Shaping a nanobody against a Ralstonia OmpA/MotB family protein

A glutamate lies beside an arginine on one strand of the target, an OmpA/MotB family protein from Ralstonia, and offers its charged side chain to the starting nanobody's CDR3. All structures and outcomes here are computed predictions, not measurements.

Target sequence: MEARAALRSMTVSGGFASGRADLMPMLARQLDRLATVLADTRGKVIVLGHTDDAPGPRDRMESNLALSTLRATAVARHLQERRIASDRLSIIGRGAKDPVGDNRTAAGRALNRRVEIVLENEPM

Starting nanobody: QVQLVESGGGLVQAGGSLRLSCAASGFSVSNNIVAWYRQAPGKEREWVAAISGIDGSTKYADSVKGRFTISRDNAKNTVYLQMNSLKPEDTAVYYCYVTLGRPYWGQGTQVTVSA

Folding the sequences together gives this model.
């Protein structure tokens, strides 16, 4: 009961290199821990991907929107593999629209390469 | 509802210290990136520091590194900014900040550092 309110939102940072959507092992371990907590909840799990504002390679549709969507997809797939029902999961790419750190610095850009996980549809 | 309430600002002499608090409600500070920004008169709002969600790692703007420390108390759902060796250039309104599908800002707390 109390855990549901405390898990309204969660942000995972540090698991993505610039221009990449691969889940690094540290991020995967964090998601494993999150999945055990989410398993005790009901409701929709919204996965929002984010990028920094650095230019990426331009060999296809290398936009920040596409990269953020791929990051969210990788996270959602990992949670599904950890038994979070697929009908709970939604994916939204946010590109570079919502920075949390200063994109002018390497430290800030690393913070912006992140996924947010929002638990919604709480009982009354 | 998501709320961020800053406190602990005030007037302090250069070289002094202050601790700012950001009391959060509607989300867990232990699971999210929470940042401090500041805005001096006539200047753009600038990022100061952040504490990252699950792993608790911290990051700082170069201008405050070594002098400021961001931390959190998960039981109180509160993020802190310990500011040491304060300089007049640190004078600003300090804001707590989080994104939870969209950006949320606190009301800000004034820090004034006199020479």
């Amino acid at each position: 009961m109390e855990a549901r309110a405390a898990l309204r939102s969660m942000t995972v940072s540090g698991g993505f290199a610039s221009g990449r959507a691969d889940l690094m092992p540290m991020l995967a371990r964090q998601l494993d821990r999150l999945a055990t907590v989410l398993a005790d909840t009901r409701g929709k799990v919204i996965v929002l991907g984010h990028t920094d504002d650095a230019p990426g390679p331009r060999d296809r549709m290398e936009s920040n929107l596409a990269l953020s969507t791929l990051r969210a997809t990788a996270v959602a797939r990992h949670l599904q593999e950890r038994r979070i029902a697929s009908d709970r999961l939604s994916i939204i790419g946010r590109g570079a629209k919502d920075p949390v750190g200063d994109n002018r610095t390497a430290a800030g850009r690393a913070l912006n390469r992140r996924v947010e996980i929002v638990l919604e549809n709480e009982p009354m | 509802q998501v709320q961020l309430v800053e406190s602990g600002g005030g007037l302090v002499q250069a070289g002094g210290s202050l601790r700012l608090s950001c009391a959060a409600s509607g989300f867990s500070v232990s699971n999210n990136i929470v940042a401090w920004y500041r805005q001096a008169p006539g200047k753009e709002r600038e990022w100061v520091a952040a504490i990252s969600g699950i792993d608790g790692s911290t990051k700082y703007a170069d201008s405050v590194k070594g002098r400021f420390t961001i931390s959190r108390d998960n039981a109180k759902n509160t993020v802190y900014l310990q500011m040491n060796s304060l300089k007049p250039e640190d004078t600003a309104v300090y804001y707590c900040y989080v994104t939870l599908g969209r950006p949320y800002w606190g009301q800000g707390t004034q820090v004034t550092v006199s020479a």

Residues are numbered sequentially along each chain, without an antibody scheme. Each mutant is compared with the working design, the best one so far.

The first mutant, D55N, alters a CDR2 aspartate that has no steady contact with the target. The prediction is a large loss for binding. The mutant cannot be placed on the target with confidence, and the contacts do not explain why removing this charge matters.

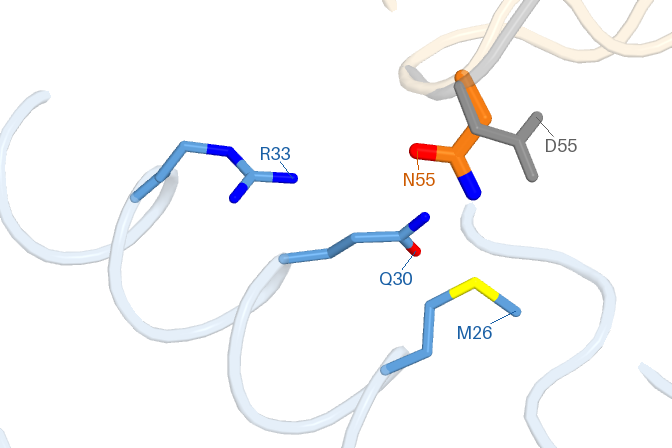
D55N, laid onto the earlier design's pose, is shown with target M26, Q30 and R33 (old side chain gray, new one orange, target residues blue). Throughout, dashed lines are the polar contacts of just the one model drawn; a bond that most other predictions lack is treated as absent in the text.

T99Q replaces a CDR3 threonine that hydrogen bonds to target R114 and E116. Predicted binding after this edit is far weaker. No reliable pose emerges; glutamine is polar too, but is probably too long for this spot.

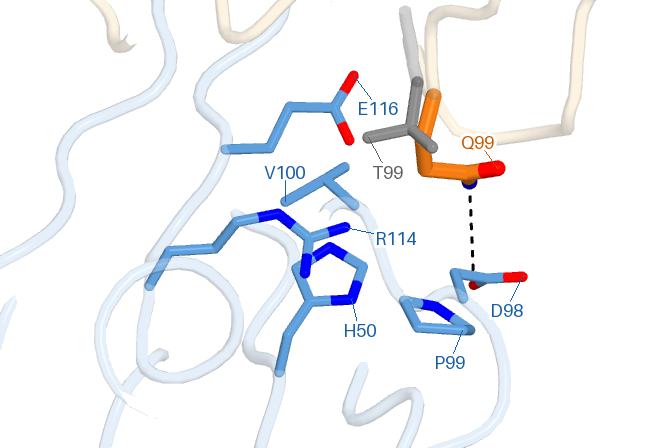
T99Q is shown with target residues including R114 and E116.

N32G removes a CDR1 side chain that hydrogen bonds to target S9 and T11. With this edit, affinity is expected to decrease. Glycine only grazes T11, and packing elsewhere on target A6 and L111 is reduced. The missing amide is the likely cause.

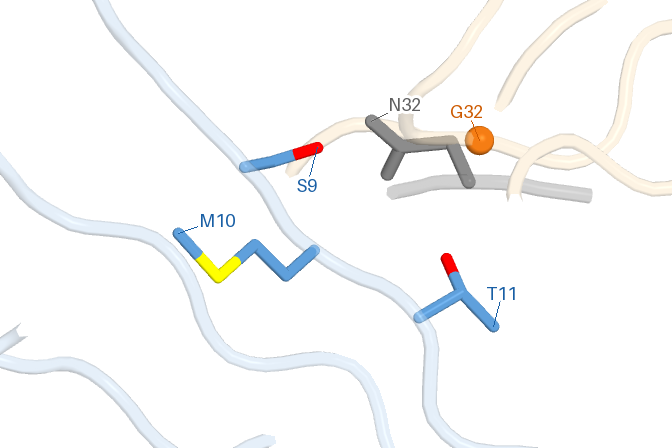
N32G is shown with target S9, M10 and T11.

S28P changes a CDR1 serine resting against target A6. In the model, it seems neutral for binding. Proline merely brushes target A6 and S9, suggesting that the serine's packing contributes little.

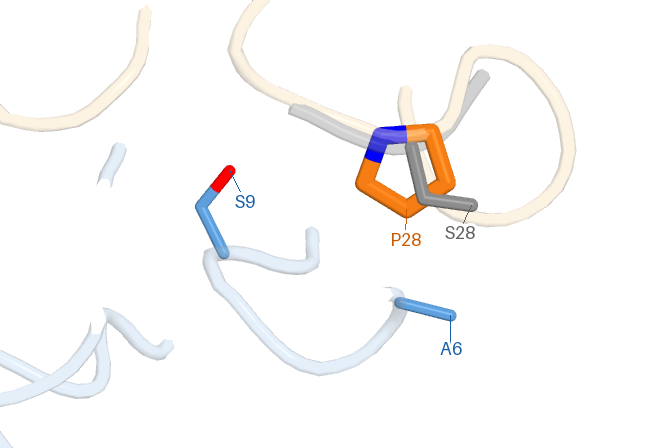
S28P is shown with target A6 and S9.

L100S replaces a CDR3 leucine in faint contact with target S9 and E116. This mutant is predicted to bind better, and it becomes the working design. Serine hydrogen bonds to target R8 and S9, and its backbone to R8 and E116. Other contacts rearrange, with binder V2 meeting target R8 and binder P103 meeting target D98. A smaller residue may let the loop settle against this polar surface.

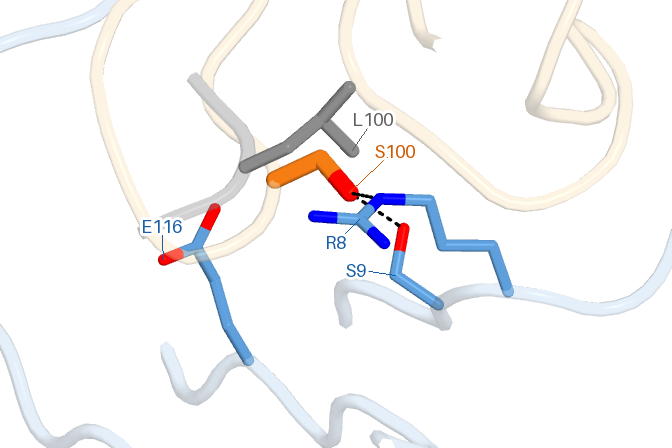
L100S is shown with target R8, S9 and E116.

S100Q lengthens that serine, the partner of target R8, S9 and E116. The edit greatly weakens computed affinity. Glutamine keeps only the bond to S9, and binder V2 leaves R8, which suggests there is little room for a long side chain.

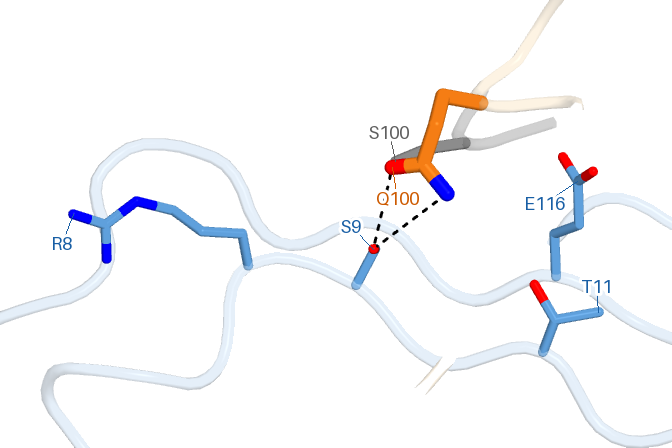
S100Q is shown with target R8, S9, T11 and E116.

I54Y enlarges a CDR2 isoleucine lying against target M10. It amounts to no real change in predicted binding. Tyrosine leans on target M26 instead, perhaps trading one methionine contact for a comparable one.

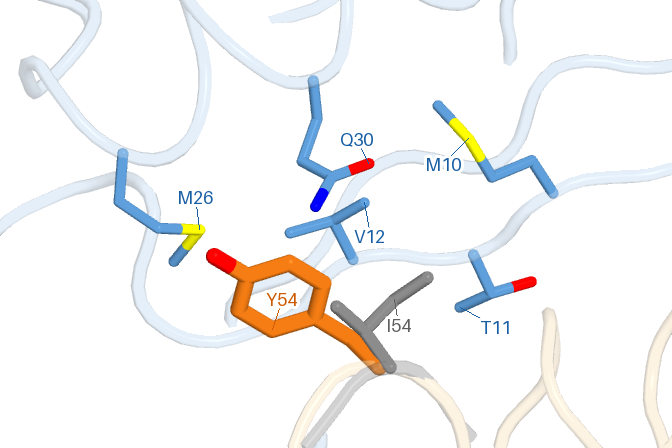
I54Y is shown with target residues including M10 and M26.

N32L revisits the asparagine that hydrogen bonds to target T11 and to both the side chain and backbone of S9. Modelled binding after the edit is weaker. Leucine sits against target S9 and M10 but cannot make those bonds. Together with N32G, this points to a need for polar pairing here.

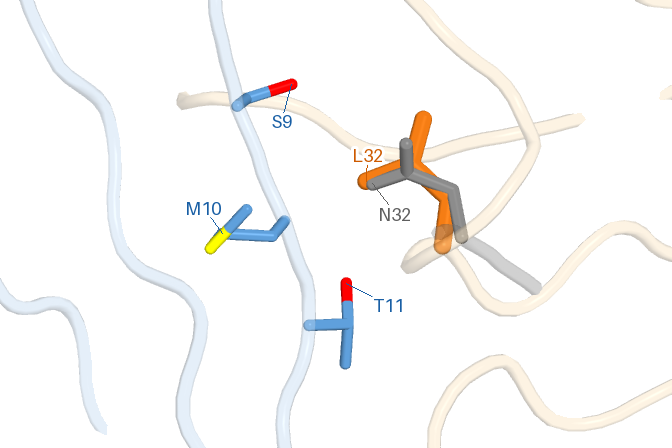
N32L is shown with target S9, M10 and T11.

G26R adds a charged side chain to a CDR1 glycine that skims target R8. Affinity is expected to fall. The arginine finds no lasting partner, and binder V2 and the S100 backbone lose contact with R8. Charge repulsion or reduced backbone freedom could be responsible.

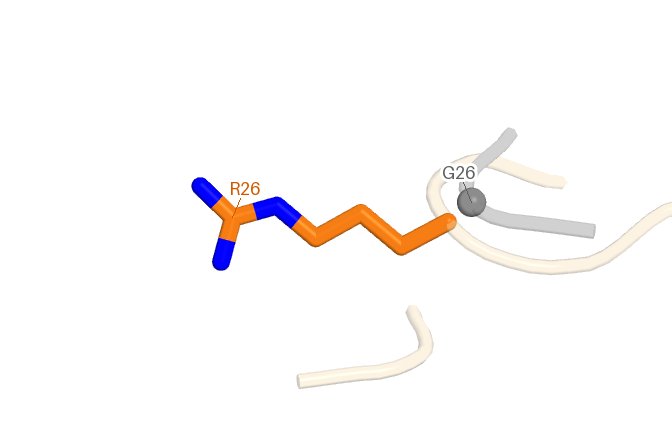
G26R is shown with no target residue close enough to draw.

T99M puts methionine in place of the threonine bonded to target R114 and E116. In the model, it seems to hurt binding badly. As with glutamine, no dependable pose is found, so the position probably needs threonine's compact shape, its hydroxyl, or both.

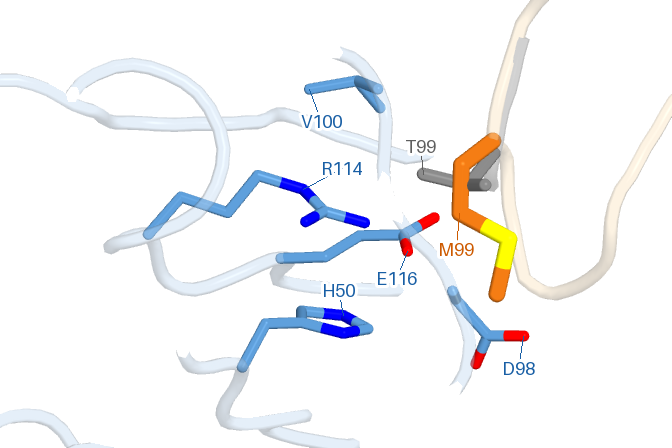
T99M is shown with target residues including V100, R114 and E116.

N31L changes a CDR1 asparagine that lies against target M10 and forms a backbone-to-backbone hydrogen bond with target T11. This mutant is predicted to bind better, and N31L joins L100S in the working design. Both contacts persist, although the binder's S100 backbone loses its bond to target R8. Nonpolar leucine is plausibly a better neighbour for methionine than an amide is.

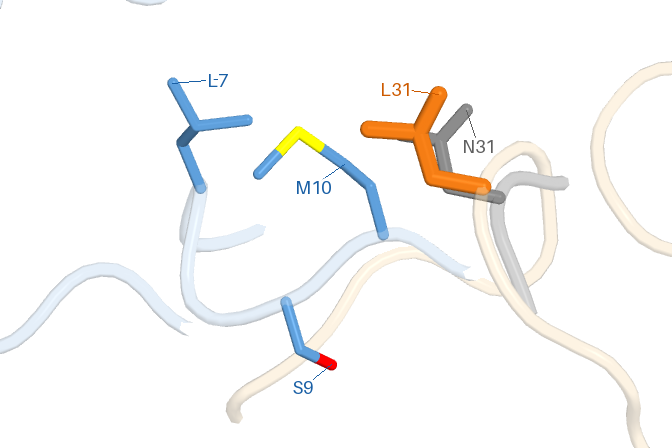
N31L is shown with target L7, S9 and M10.

L31G strips away that leucine's side chain, which rests on target M10. The edit weakens computed affinity. The backbone bond to target T11 survives, but the M10 packing goes, as does binder S100's bond to target R8. This supports a role for nonpolar contact at position 31.

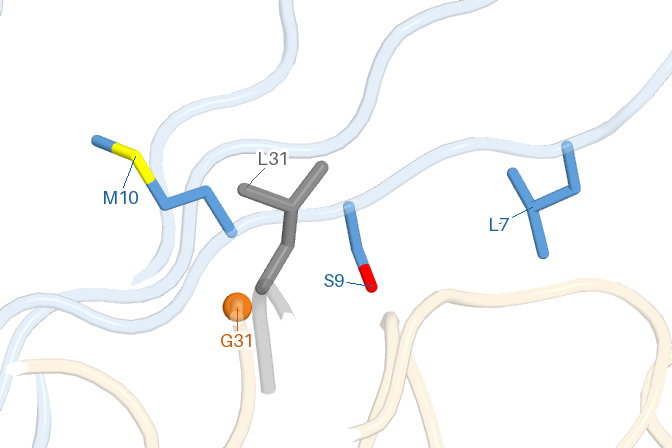
L31G is shown with target L7, S9 and M10.

S100V replaces the serine now hydrogen bonded to target R8 and S9. By prediction, it is neither a gain nor a loss. Those bonds disappear, while the valine backbone bonds to target E116. Since serine outperforms leucine and glutamine but only matches valine, small size seems more important than the hydroxyl. The working design keeps serine.

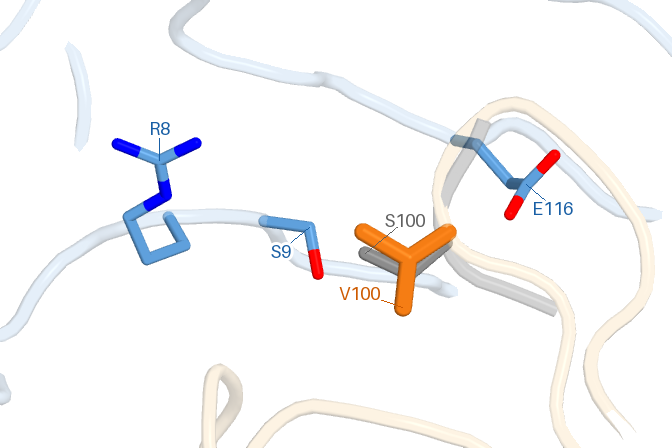
S100V is shown with target R8, S9 and E116.

I33V trims a CDR1 isoleucine nestled against target T11, V100 and L111. Predicted binding after the edit is weaker. Valine still meets T11 and V100 but no longer reaches L111, so the extra carbon probably completes a hydrophobic contact.

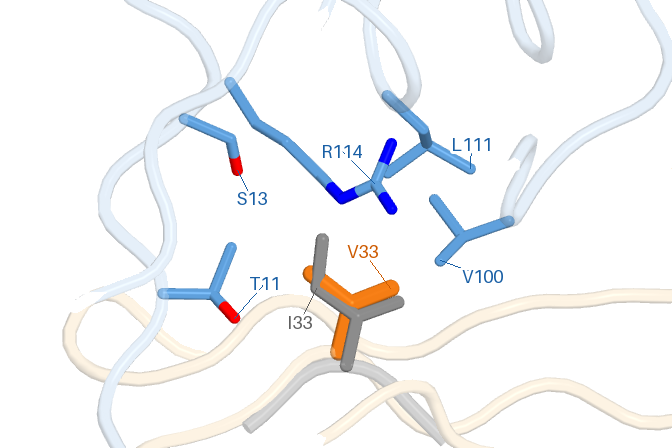
I33V is shown with target residues including T11, V100 and L111.

G101Y places a ring on the CDR3 glycine whose backbone bonds to target E116. With this edit, affinity is expected to decrease. Tyrosine keeps that bond and adds packing against target I46, L48 and I92, but binder V2 and S100 lose contacts with target R8, and binder T99 with target V100. The ring may gain its contacts by displacing its neighbours.

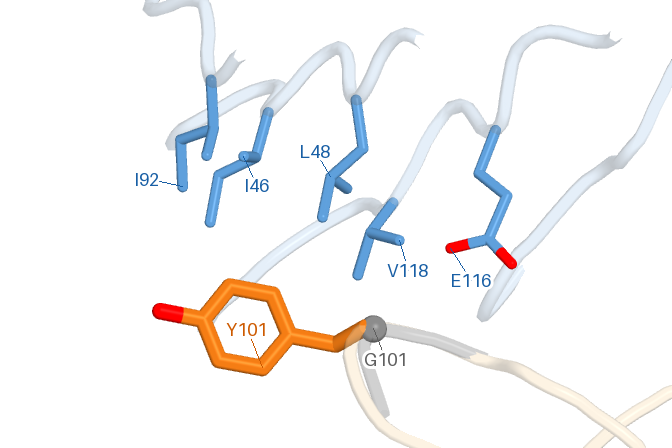
G101Y is shown with target residues including I46, L48, I92 and E116.

S52G removes a CDR2 side chain that only just reaches target S13. In the model, it seems to leave binding about the same. Glycine makes no steady contact, while binder I54 picks up target L34. The serine appears dispensable, though the edit is not carried forward.

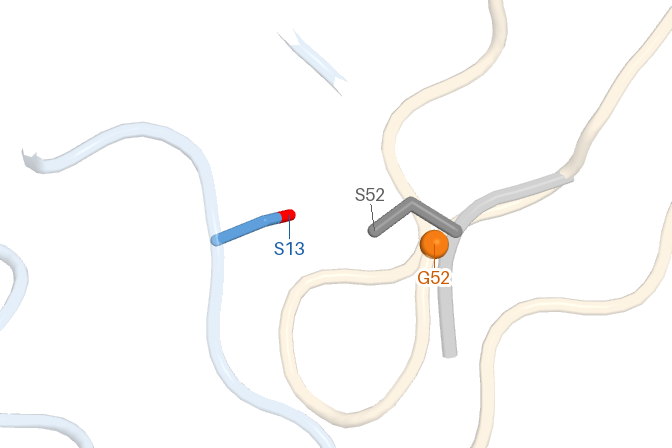
S52G is shown with target S13.

Y97R replaces a CDR3 tyrosine that hydrogen bonds to the backbone of target P99 and presses against target V100. This mutant is predicted to bind far worse. Arginine preserves the bond but loses the packing, and nearby contacts shift, with binder P103 leaving target D98. A flexible, charged chain is probably a poor substitute for a ring against valine.

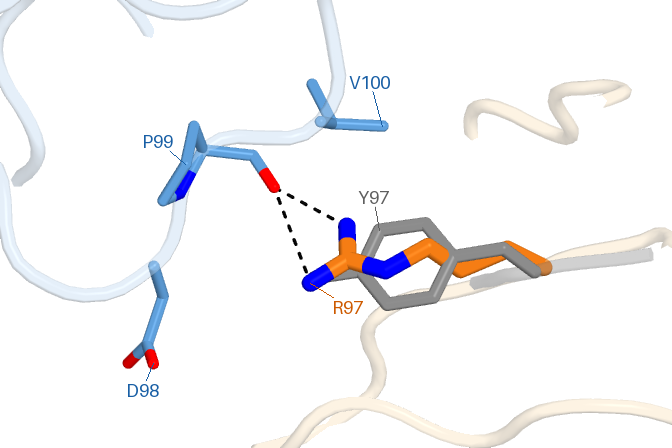
Y97R is shown with target D98, P99 and V100.

The best design overall is N31L/L100S, which has a confidently modelled interface and is predicted to bind far better than the starting nanobody.

Final sequence: QVQLVESGGGLVQAGGSLRLSCAASGFSVSLNIVAWYRQAPGKEREWVAAISGIDGSTKYADSVKGRFTISRDNAKNTVYLQMNSLKPEDTAVYYCYVTSGRPYWGQGTQVTVSA

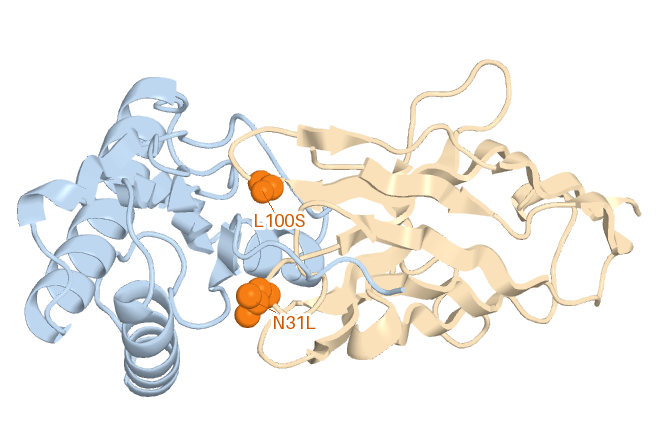
The whole final complex is shown with the target pale blue, the binder pale orange and the N31L/L100S side chains as orange spheres.

The predictions favor an interface carried by CDR1 and CDR3. Along target residues 9 to 11, CDR1 does best with a nonpolar leucine at 31 against M10, a hydrogen-bonding asparagine at 32, and an isoleucine at 33 long enough to reach target L111. In CDR3, they favor tyrosine at 97 against target V100, threonine at 99 for target R114 and E116, a small residue such as serine or valine at 100, and glycine at 101. Binder W47, K59 and Y104 add contacts that no mutant tests.

Binder positions 28, 52 and 54 tolerate the substitutions tried. The changes to avoid, by prediction, are long side chains at 99 or 100, a bulky ring at 101, arginine at 26 or 97, shortened side chains at 31 or 33, and loss of the amide at 32. Binder D55 is also best kept, even though no steady contact accounts for its importance.